# Mutating a nanobody against a MoaB/Mog domain protein

Target, a MoaB/Mog domain-containing protein from Gammaproteobacteria: MKIGALIIGDEILSGKRQDRHFAFLQSILADRGLELSWTIIVGDDAQQLERVIRFSMTSPDLVFSFGGIGATPDDRTRQTVALVKQVGIKPHPDAVREIEAQYGDSAYPNRILMGHLPEGSRIIPNPVNRVPGFSVDNHHFMPGFPEMAWPMVEWILDNNYQDLRDLSPRSERIITITKGRESDLLEIMNEIVDAFPNLLLSSLPHLGDVPYIELSLRGEDDDIEQAMTLMIAAIEKLGFEWSDHTAGNQ

Starting nanobody: EVQLQASGGGFVQPGGSLRLSCAASGATLSTYALGWFRQAPGKEREFVSAIVLLGGETHYYADSVKGRFTISRDNSKNTVYLQMNSLRAEDTATYYCAWAIGTRSGRLYEYWGQGTQVTVSS

Here is the predicted structure of the unmutated complex.
């Protein structure tokens, strides 16, 4: 099962607000042996939001969506999901109950709109203000506020996806290469990718006064050992220098 | 600018009936929800009834008025009504209408009327 994220808001695209959900998702998924496979940032425009939600919901992926579920007309996520799924929007008894419990009389006339959800939705409890998110299939729609959305993500993972945990942590080895160009290493990189299809190779060149390359191999220990031996031999044959990764190789 | 005018209040004996009206005037906007609230002297404003129009039309009532009050609307007149039957002394209050209205730009506004007095006394 692939895992994706939708980050919704014009304020994110304009740079008015910095997205914090991407880094959070990487961390919380990694704690569970999982990886984020894709992320889409989209604004509040109705046409663009529909295209993105339709693309996302045609897949079996587990998706966490942030933003667009408030009570204002700019909050189009509920309507868009209903359109994509070809269902109506109806009061959800549990959502209405939570909003009434939180706001009492002040839930009306405005805030109660947040309890009208795509038909067939399940609610996601919100520990901060009790205004729930909602789920349709493997898509989970939450507010854009980190203090609300982040506990809700953890609740979803712990209550609905306990079986997704990967208990076999992967190893990684990183080396720093100096006095060389990444282009001179492409042949050996391609040979390693071909010979070790279960390894993830990454190369990150760093520019500056003393340029260097960070090269990473991630996977099983035996494969890493064999592939890095070949990589180091090629590096030394080209006359480049290498060392193990250090905290100062920024 | 949206203006809300509530009317139809008055004096009535216990067990009687009144019909409140709230007409909206000004620029035409999308209505998402509309409702009635009431406030008795020395008490906090409390919810009475609402219509929510998101995804159809759903009617809500406070427990104290269920079965006695009926909310309705006339979309052609931009007017919401509250039919109050079997009135009791505790229904004595100033009744306010409120509308949740959105613009084409997507902003949501909450508008309130000035209120109409309902007095239930023998």
């Amino acid at each position: 099962m692939k895992i994706g994220a939708l980050i919704i808001g014009d304020e994110i695209l304009s740079g008015k607000r910095q997205d914090r959900h991407f880094a959070f998702l990487q961390s919380i998924l990694a704690d569970r042996g999982l990886e984020l496979s894709w992320t889409i940032i989209v604004g509040d425009d109705a046409q663009q939001l529909e295209r993105v939600i339709r693309f996302s919901m045609t897949s079996p992926d587990l998706v966490f969506s942030f933003g667009g579920i408030g009570a204002t007309p700019d909050d189009r996520t509920r309507q868009t999901v209903a359109l994509v799924k070809q269902v109506g929007i109806k009061p959800h008894p549990d959502a209405v109950r939570e909003i009434e419990a939180q706001y009492g009389d002040s839930a009306y006339p405005n805030r109660i709109l947040m309890g009208h959800l795509p038909e067939g939705s399940r609610i996601i409890p919100n520990p901060v203000n009790r205004v729930p998110g909602f789920s349709v299939d493997n898509h989970h729609f939450m507010p854009g506020f980190p203090e609300m959305a982040w506990p809700m993500v953890e609740w979803i993972l712990d209550n609905n996806y306990q079986d997704l945990r990967d208990l076999s942590p992967r190893s990684e080895r990183i080396i720093t290469i100096t006095k060389g160009r990444e282009s001179d290493l492409l042949e050996i990189m391609n040979e390693i990718v071909d010979a070790f299809p279960n390894l993830l190779l990454s190369s990150l060149p760093h520019l500056g006064d003393v340029p260097y390359i960070e090269l990473s191999l991630r996977g099983e220990d035996d494969d890493i050992e064999q592939a890095m031996t070949l990589m180091i031999a090629a590096i030394e044959k080209l006359g480049f220098e290498w060392s193990d990764h250090t905290a100062g190789n920024q | 600018e949206v203006q809300l005018q509530a009317s139809g209040g008055g004096f009535v004996q216990p067990g009687g009936s009144l019909r409140l009206s709230c007409a909206a005037s000004g620029a035409t906007l999308s209505t998402y929800a509309l409702g009635w609230f009431r406030q008795a002297p020395g008490k906090e404003r409390e919810f009475v009834s609402a219509i929510v129009l998101l995804g159809g039309e759903t009617h809500y009532y406070a427990d104290s008025v269920k079965g006695r009050f009926t909310i309705s609307r006339d979309n052609s007149k931009n007017t919401v009504y509250l039919q109050m039957n079997s009135l009791r002394a505790e229904d004595t209050a100033t009744y306010y209408c409120a509308w949740a209205i959105g613009t084409r730009s997507g902003r949501l506004y909450e508008y309130w009327g000035q209120g109409t007095q309902v007095t239930v006394s023998s």

The nanobody initially sat on target D105–H116, a largely helical stretch, and reached target P73 and Q79. Its framework residues F37, F47 and Y60 surrounded target Y108. Numbering is sequential along each chain, not Kabat or IMGT. All structures and effects here were predicted computationally, not measured.

## Trial 1: L34F/G55V

Predicted binding was much weaker. Binder L34 (CDR1) had only grazed target P109, and G55 (CDR2) target I89. The variant had no reliable pose, so neither larger side chain could be singled out.

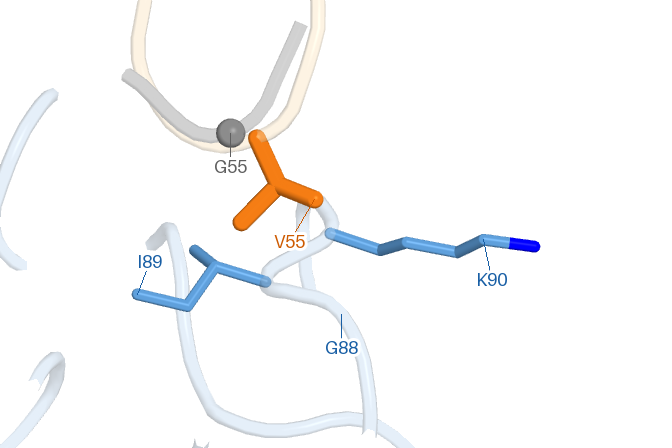
G55V overlaid on the earlier pose near target G88, I89 and K90, with the old side chain gray, the new orange and the target blue. Each close-up shows one of several predicted models, with close polar atoms joined by dashes; some don't hold up in repeat predictions, and the text doesn't count them.

## Trial 2: S105V

The predicted effect was strongly negative. This CDR3 serine had brushed target D74, and valine left the pose uncertain. A branched hydrophobe may suit these polar surroundings poorly.

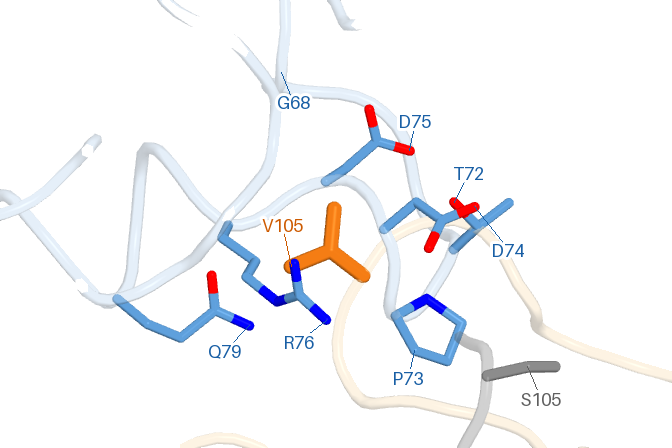
S105V overlaid on the earlier pose near target P73, D74 and D75.

## Trial 3: G106K

The modelled interaction got stronger, and G106K was kept. Glycine in CDR3 had skimmed target T72–D74, whereas lysine packed against D74. Binder Y60 also reached target V96. The added packing perhaps outweighed repulsion from nearby target R76.

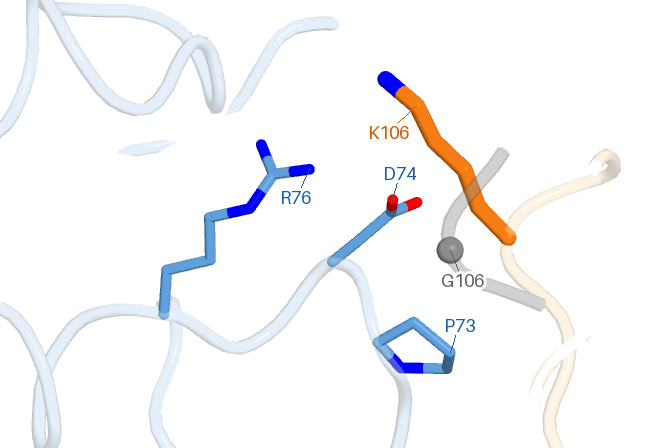
G106K beside target P73, D74 and R76.

## Trial 4: Y32L/K106G

This was expected to be a stronger binder still, and was carried forward. In CDR1, leucine kept tyrosine's contact with target P73 but lost L113, which binder V52 picked up. Binder L54 gained packing and a backbone hydrogen bond with target H116. Restoring glycine gave up the packing on target D74 and left Y32L as the only difference from the start. The smaller residue may have let CDR2 settle closer.

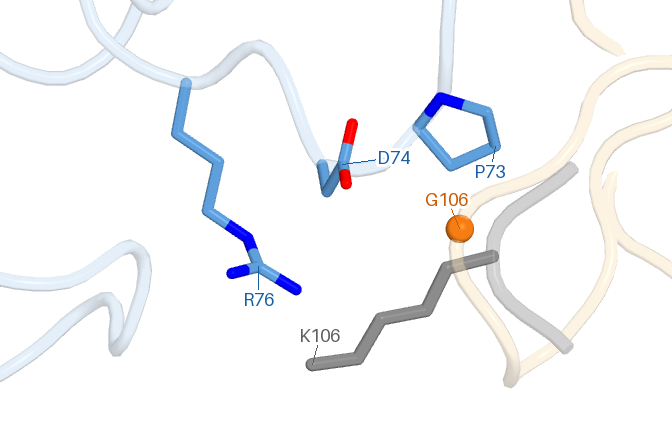
K106G beside target P73, D74 and R76.

## Trial 5: L32I/L34Y/L54P

Predicted binding was far weaker, with no dependable pose. Binder L32 had touched target P73, L34 had grazed P109, and L54 had packed against Q79, I89, L113 and H116. Proline could have distorted CDR2, but the mutations could not be separated.

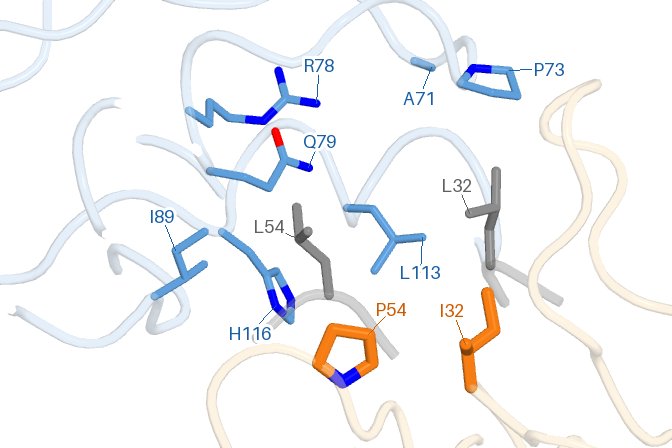
L54P and L32I with target P73, Q79, I89, L113 and H116.

## Trial 6: A33N/G102T/R104E

The predicted effect was positive, and all three mutations were kept. The pose shifted, although binder position 33 stayed on target P109. In CDR3, G102 had hardly touched the target. Threonine hydrogen-bonded to target N110 and the A71 backbone, and packed against R111 and M114.

Binder R104 had lacked a steady partner. Glutamate lay against target G67–G70, P143 and F145, hydrogen-bonding to the backbones of G68, I69 and G144. Backbone NH groups in glycine-rich loops often accommodate a carboxylate, which may have offset repulsion from target D75.

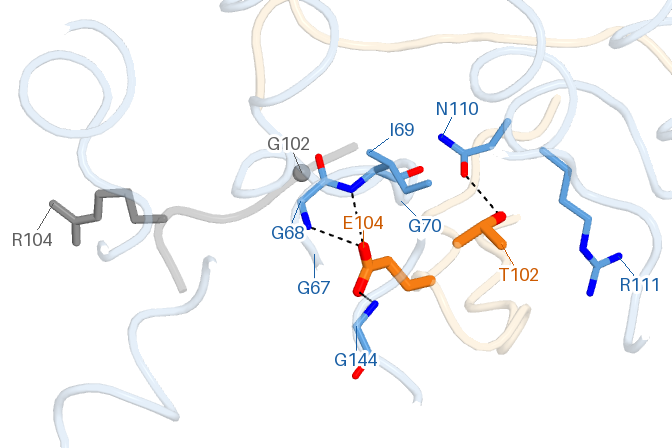
R104E and G102T with target G67–G70, N110, R111 and G144, the old binder overlaid on the new pose.

## Trial 7: L54Y/A100I/T102S

The modelled interaction got much weaker. Binder Y54 added hydrogen bonds to target R78 and Q79. However, I100 exchanged alanine's backbone bond to target N110 for packing on P109, and S102 kept its N110 bonds but lost A71 and M114. A looser CDR3 may have outweighed the gains in CDR2.

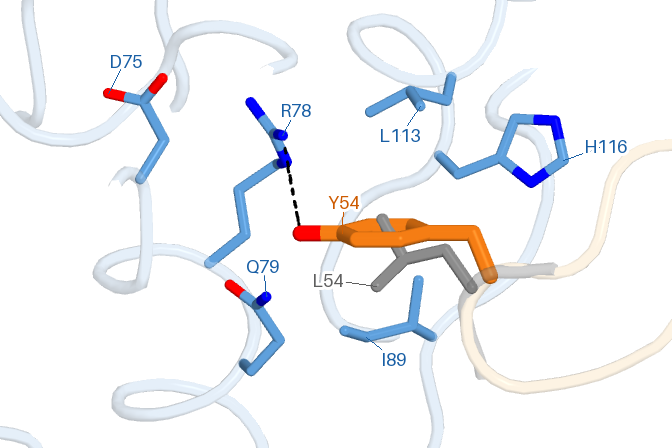
L54Y among target R78, Q79, I89, L113 and H116.

## Trial 8: T58S/G106S

Predicted binding was weaker. Without threonine's methyl group, CDR2 position 58 only skimmed target H116. Binder S106 kept the backbone bond to target R111 and added hydrogen bonds to Y103 and N129. Lost packing or a less flexible CDR3 could explain the decline.

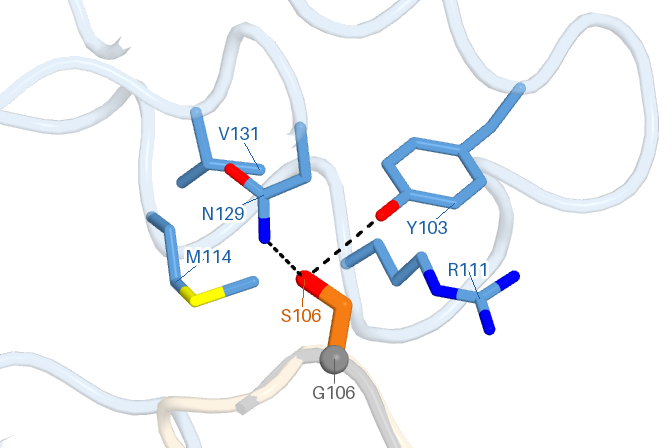
G106S near target Y103, R111 and N129.

## Trial 9: N33S/T102G/E104R

This variant was expected to be a weaker binder. Binder S33 still touched target P109, but G102 lost threonine's hydrogen bonds and packing. Binder R104 left the glycine-rich loop and formed salt bridges with target D44 and D75. These apparently did not make up for the lost contacts.

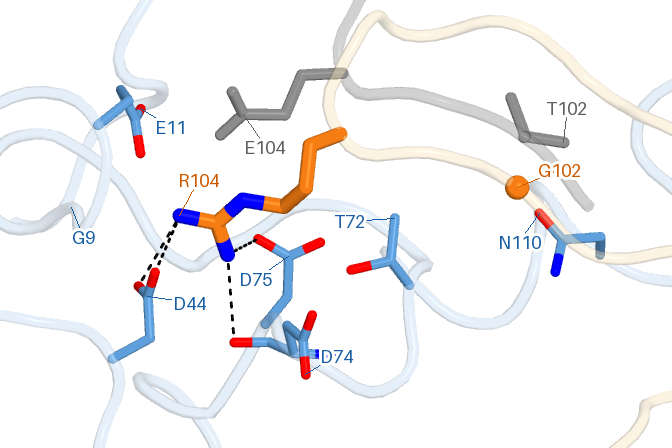
E104R and T102G with target D44, D74, D75 and N110, the old binder overlaid on the new pose.

## Trial 10: G55F

The predicted effect was negative. Where glycine had grazed target I89, phenylalanine packed against Q79, A82 and I89. Neighbouring binder L54 lost its contact with target H116, suggesting that bulk here displaced CDR2.

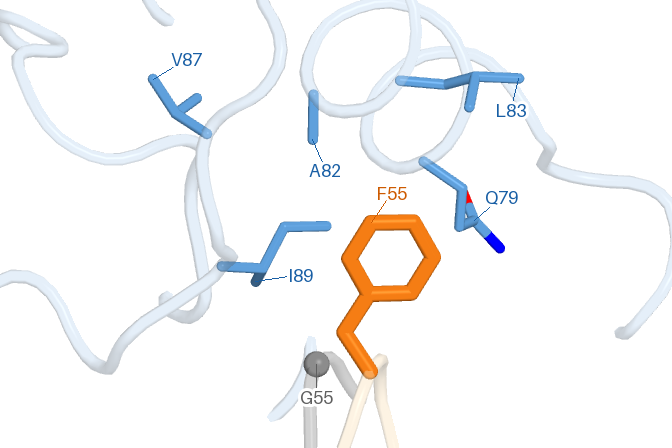
G55F against target Q79, A82 and I89.

## Trial 11: G55I/T102N/E104W

Predicted binding became much weaker. Binder I55 packed on target I89, and L54 again lost target H116. Binder N102, though polar, did not reproduce threonine's hydrogen bonds, while W104 found no steady contact to replace glutamate's. Any of these losses could have contributed.

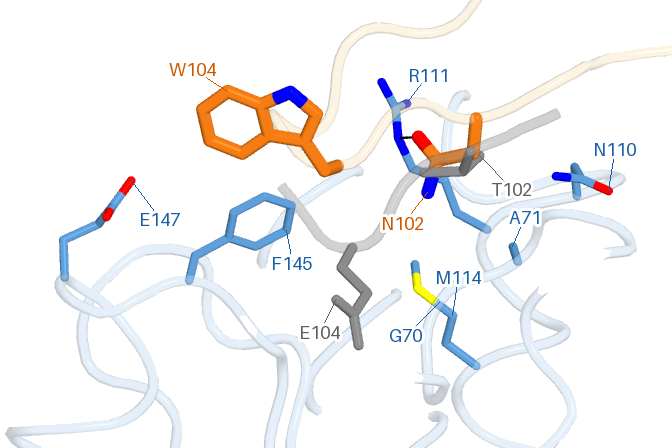
E104W and T102N near target G70, A71, N110, R111 and F145.

## Trial 12: T102L

This single mutation made the modelled interaction far weaker. Leucine merely packed on target A71, losing the hydrogen bonds to A71 and N110 and the packing on R111 and M114. Binder F37 and A50 also came off target P109. Threonine's compact shape and hydroxyl probably helped seat the whole interface.

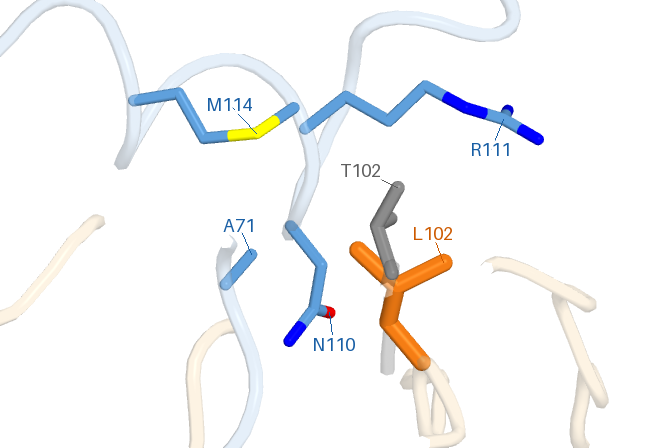
T102L beside target A71, N110, R111 and M114.

## Trial 13: L108Y

Predicted binding was essentially unchanged, so leucine stayed. Both side chains at this CDR3 position packed on target R111. With tyrosine, binder E104 lost target F145 and binder G106 lost its bond to target R111, at no evident net cost.

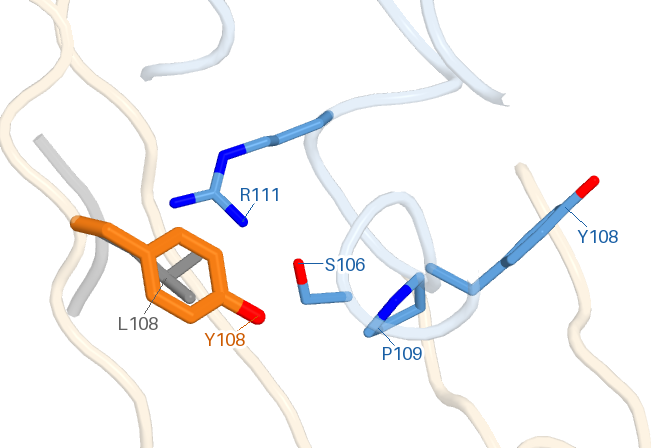
Binder L108Y near target Y108, P109 and R111.

## Trial 14: E104D

The predicted effect was neutral, and glutamate was retained. The shorter aspartate lost target G67–G70 but kept the P143 packing and the hydrogen bond to the G144 backbone. A carboxylate reaching G144 may therefore have been enough.

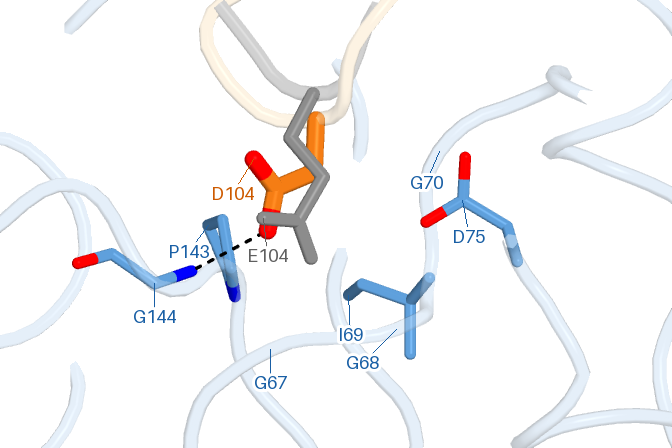
E104D with target G67–G70, D75, P143 and G144.

## Trial 15: N33I/I101S/T102L

A far weaker binder was expected. The pose shifted, with binder I33 touching target L113 as well as P109. Binder S101 lost isoleucine's packing on target T72, and L102 made no steady contact. T102L had been costly alone, so the other mutations' effects remained unclear.

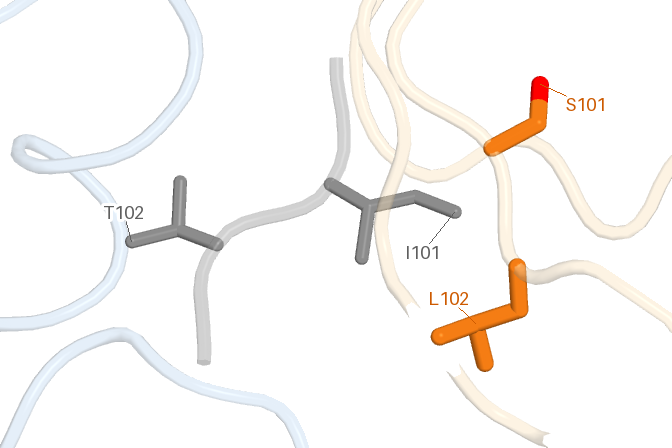
T102L and I101S, the old binder overlaid on the new pose, with no target residue close enough to draw.

## Trial 16: N33F

Predicted binding was much weaker. Phenylalanine added target Y108 to asparagine's P109 contact, but the pose moved. Binder A50 lost both target residues, and F37 lost P109. The ring probably crowded a patch that its neighbours already covered.

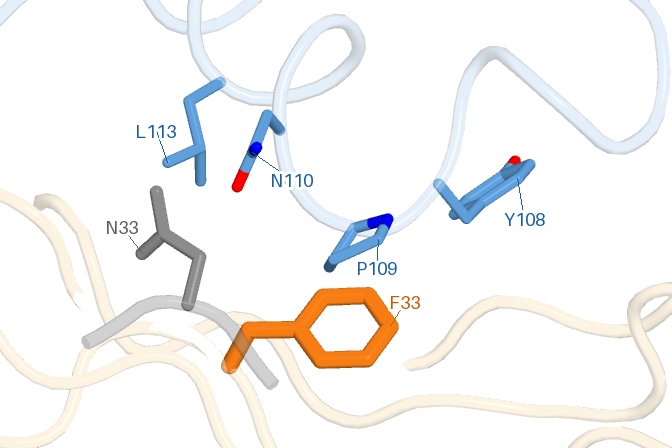
N33F beside target Y108, P109, N110 and L113.

## Trial 17: T58L/I101Q/G106Y

The predicted effect was strongly negative. Binder T58 had packed on target H116, I101 had packed on T72, and G106 had made a backbone hydrogen bond to R111. No trustworthy pose emerged to show which substitution mattered.

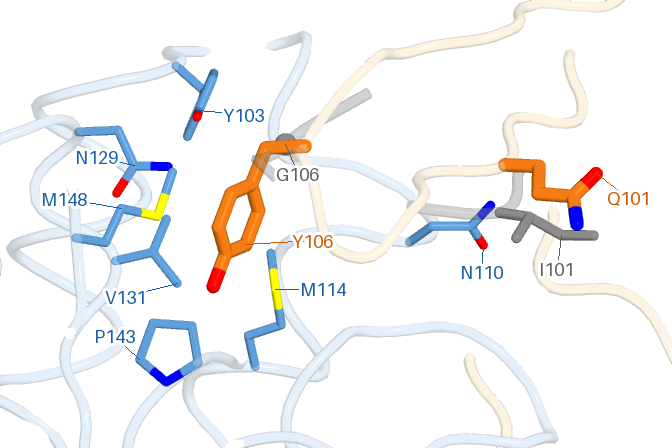
G106Y and I101Q near target Y103, N110, M114 and N129.

## The final design

The best design came from trial 6 and carried Y32L/A33N/G102T/R104E. It had a confidently modelled interface and much stronger predicted binding than the start.

Final nanobody: EVQLQASGGGFVQPGGSLRLSCAASGATLSTLNLGWFRQAPGKEREFVSAIVLLGGETHYYADSVKGRFTISRDNSKNTVYLQMNSLRAEDTATYYCAWAITTESGRLYEYWGQGTQVTVSS

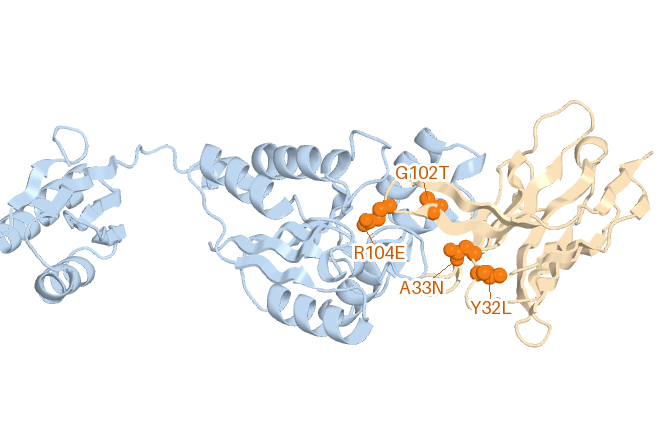
The final complex, with the target pale blue, the binder pale orange and mutated side chains as orange spheres.

## What this target wants

The predictions favored hydrophobic and aromatic cover of target Y108, P109, L113 and H116, supplied by binder F37, F47, A50, V52, L54, T58 and Y60. Around that core, they preferred leucine to tyrosine at binder position 32, asparagine to phenylalanine at 33, and glycine to phenylalanine at 55.

In CDR3, they favored threonine at 102, combining hydrogen bonds to target A71 and N110 with packing on R111 and M114. At 104, either glutamate or aspartate served, both reaching the target G144 backbone. Binder position 108 accepted leucine or tyrosine against target R111.

The predictions argued against leucine at binder position 102, valine at 105 in the starting pose, and added bulk that displaces neighbours. New hydrogen bonds and salt bridges were no guarantee of better predicted binding when established contacts were lost along the way.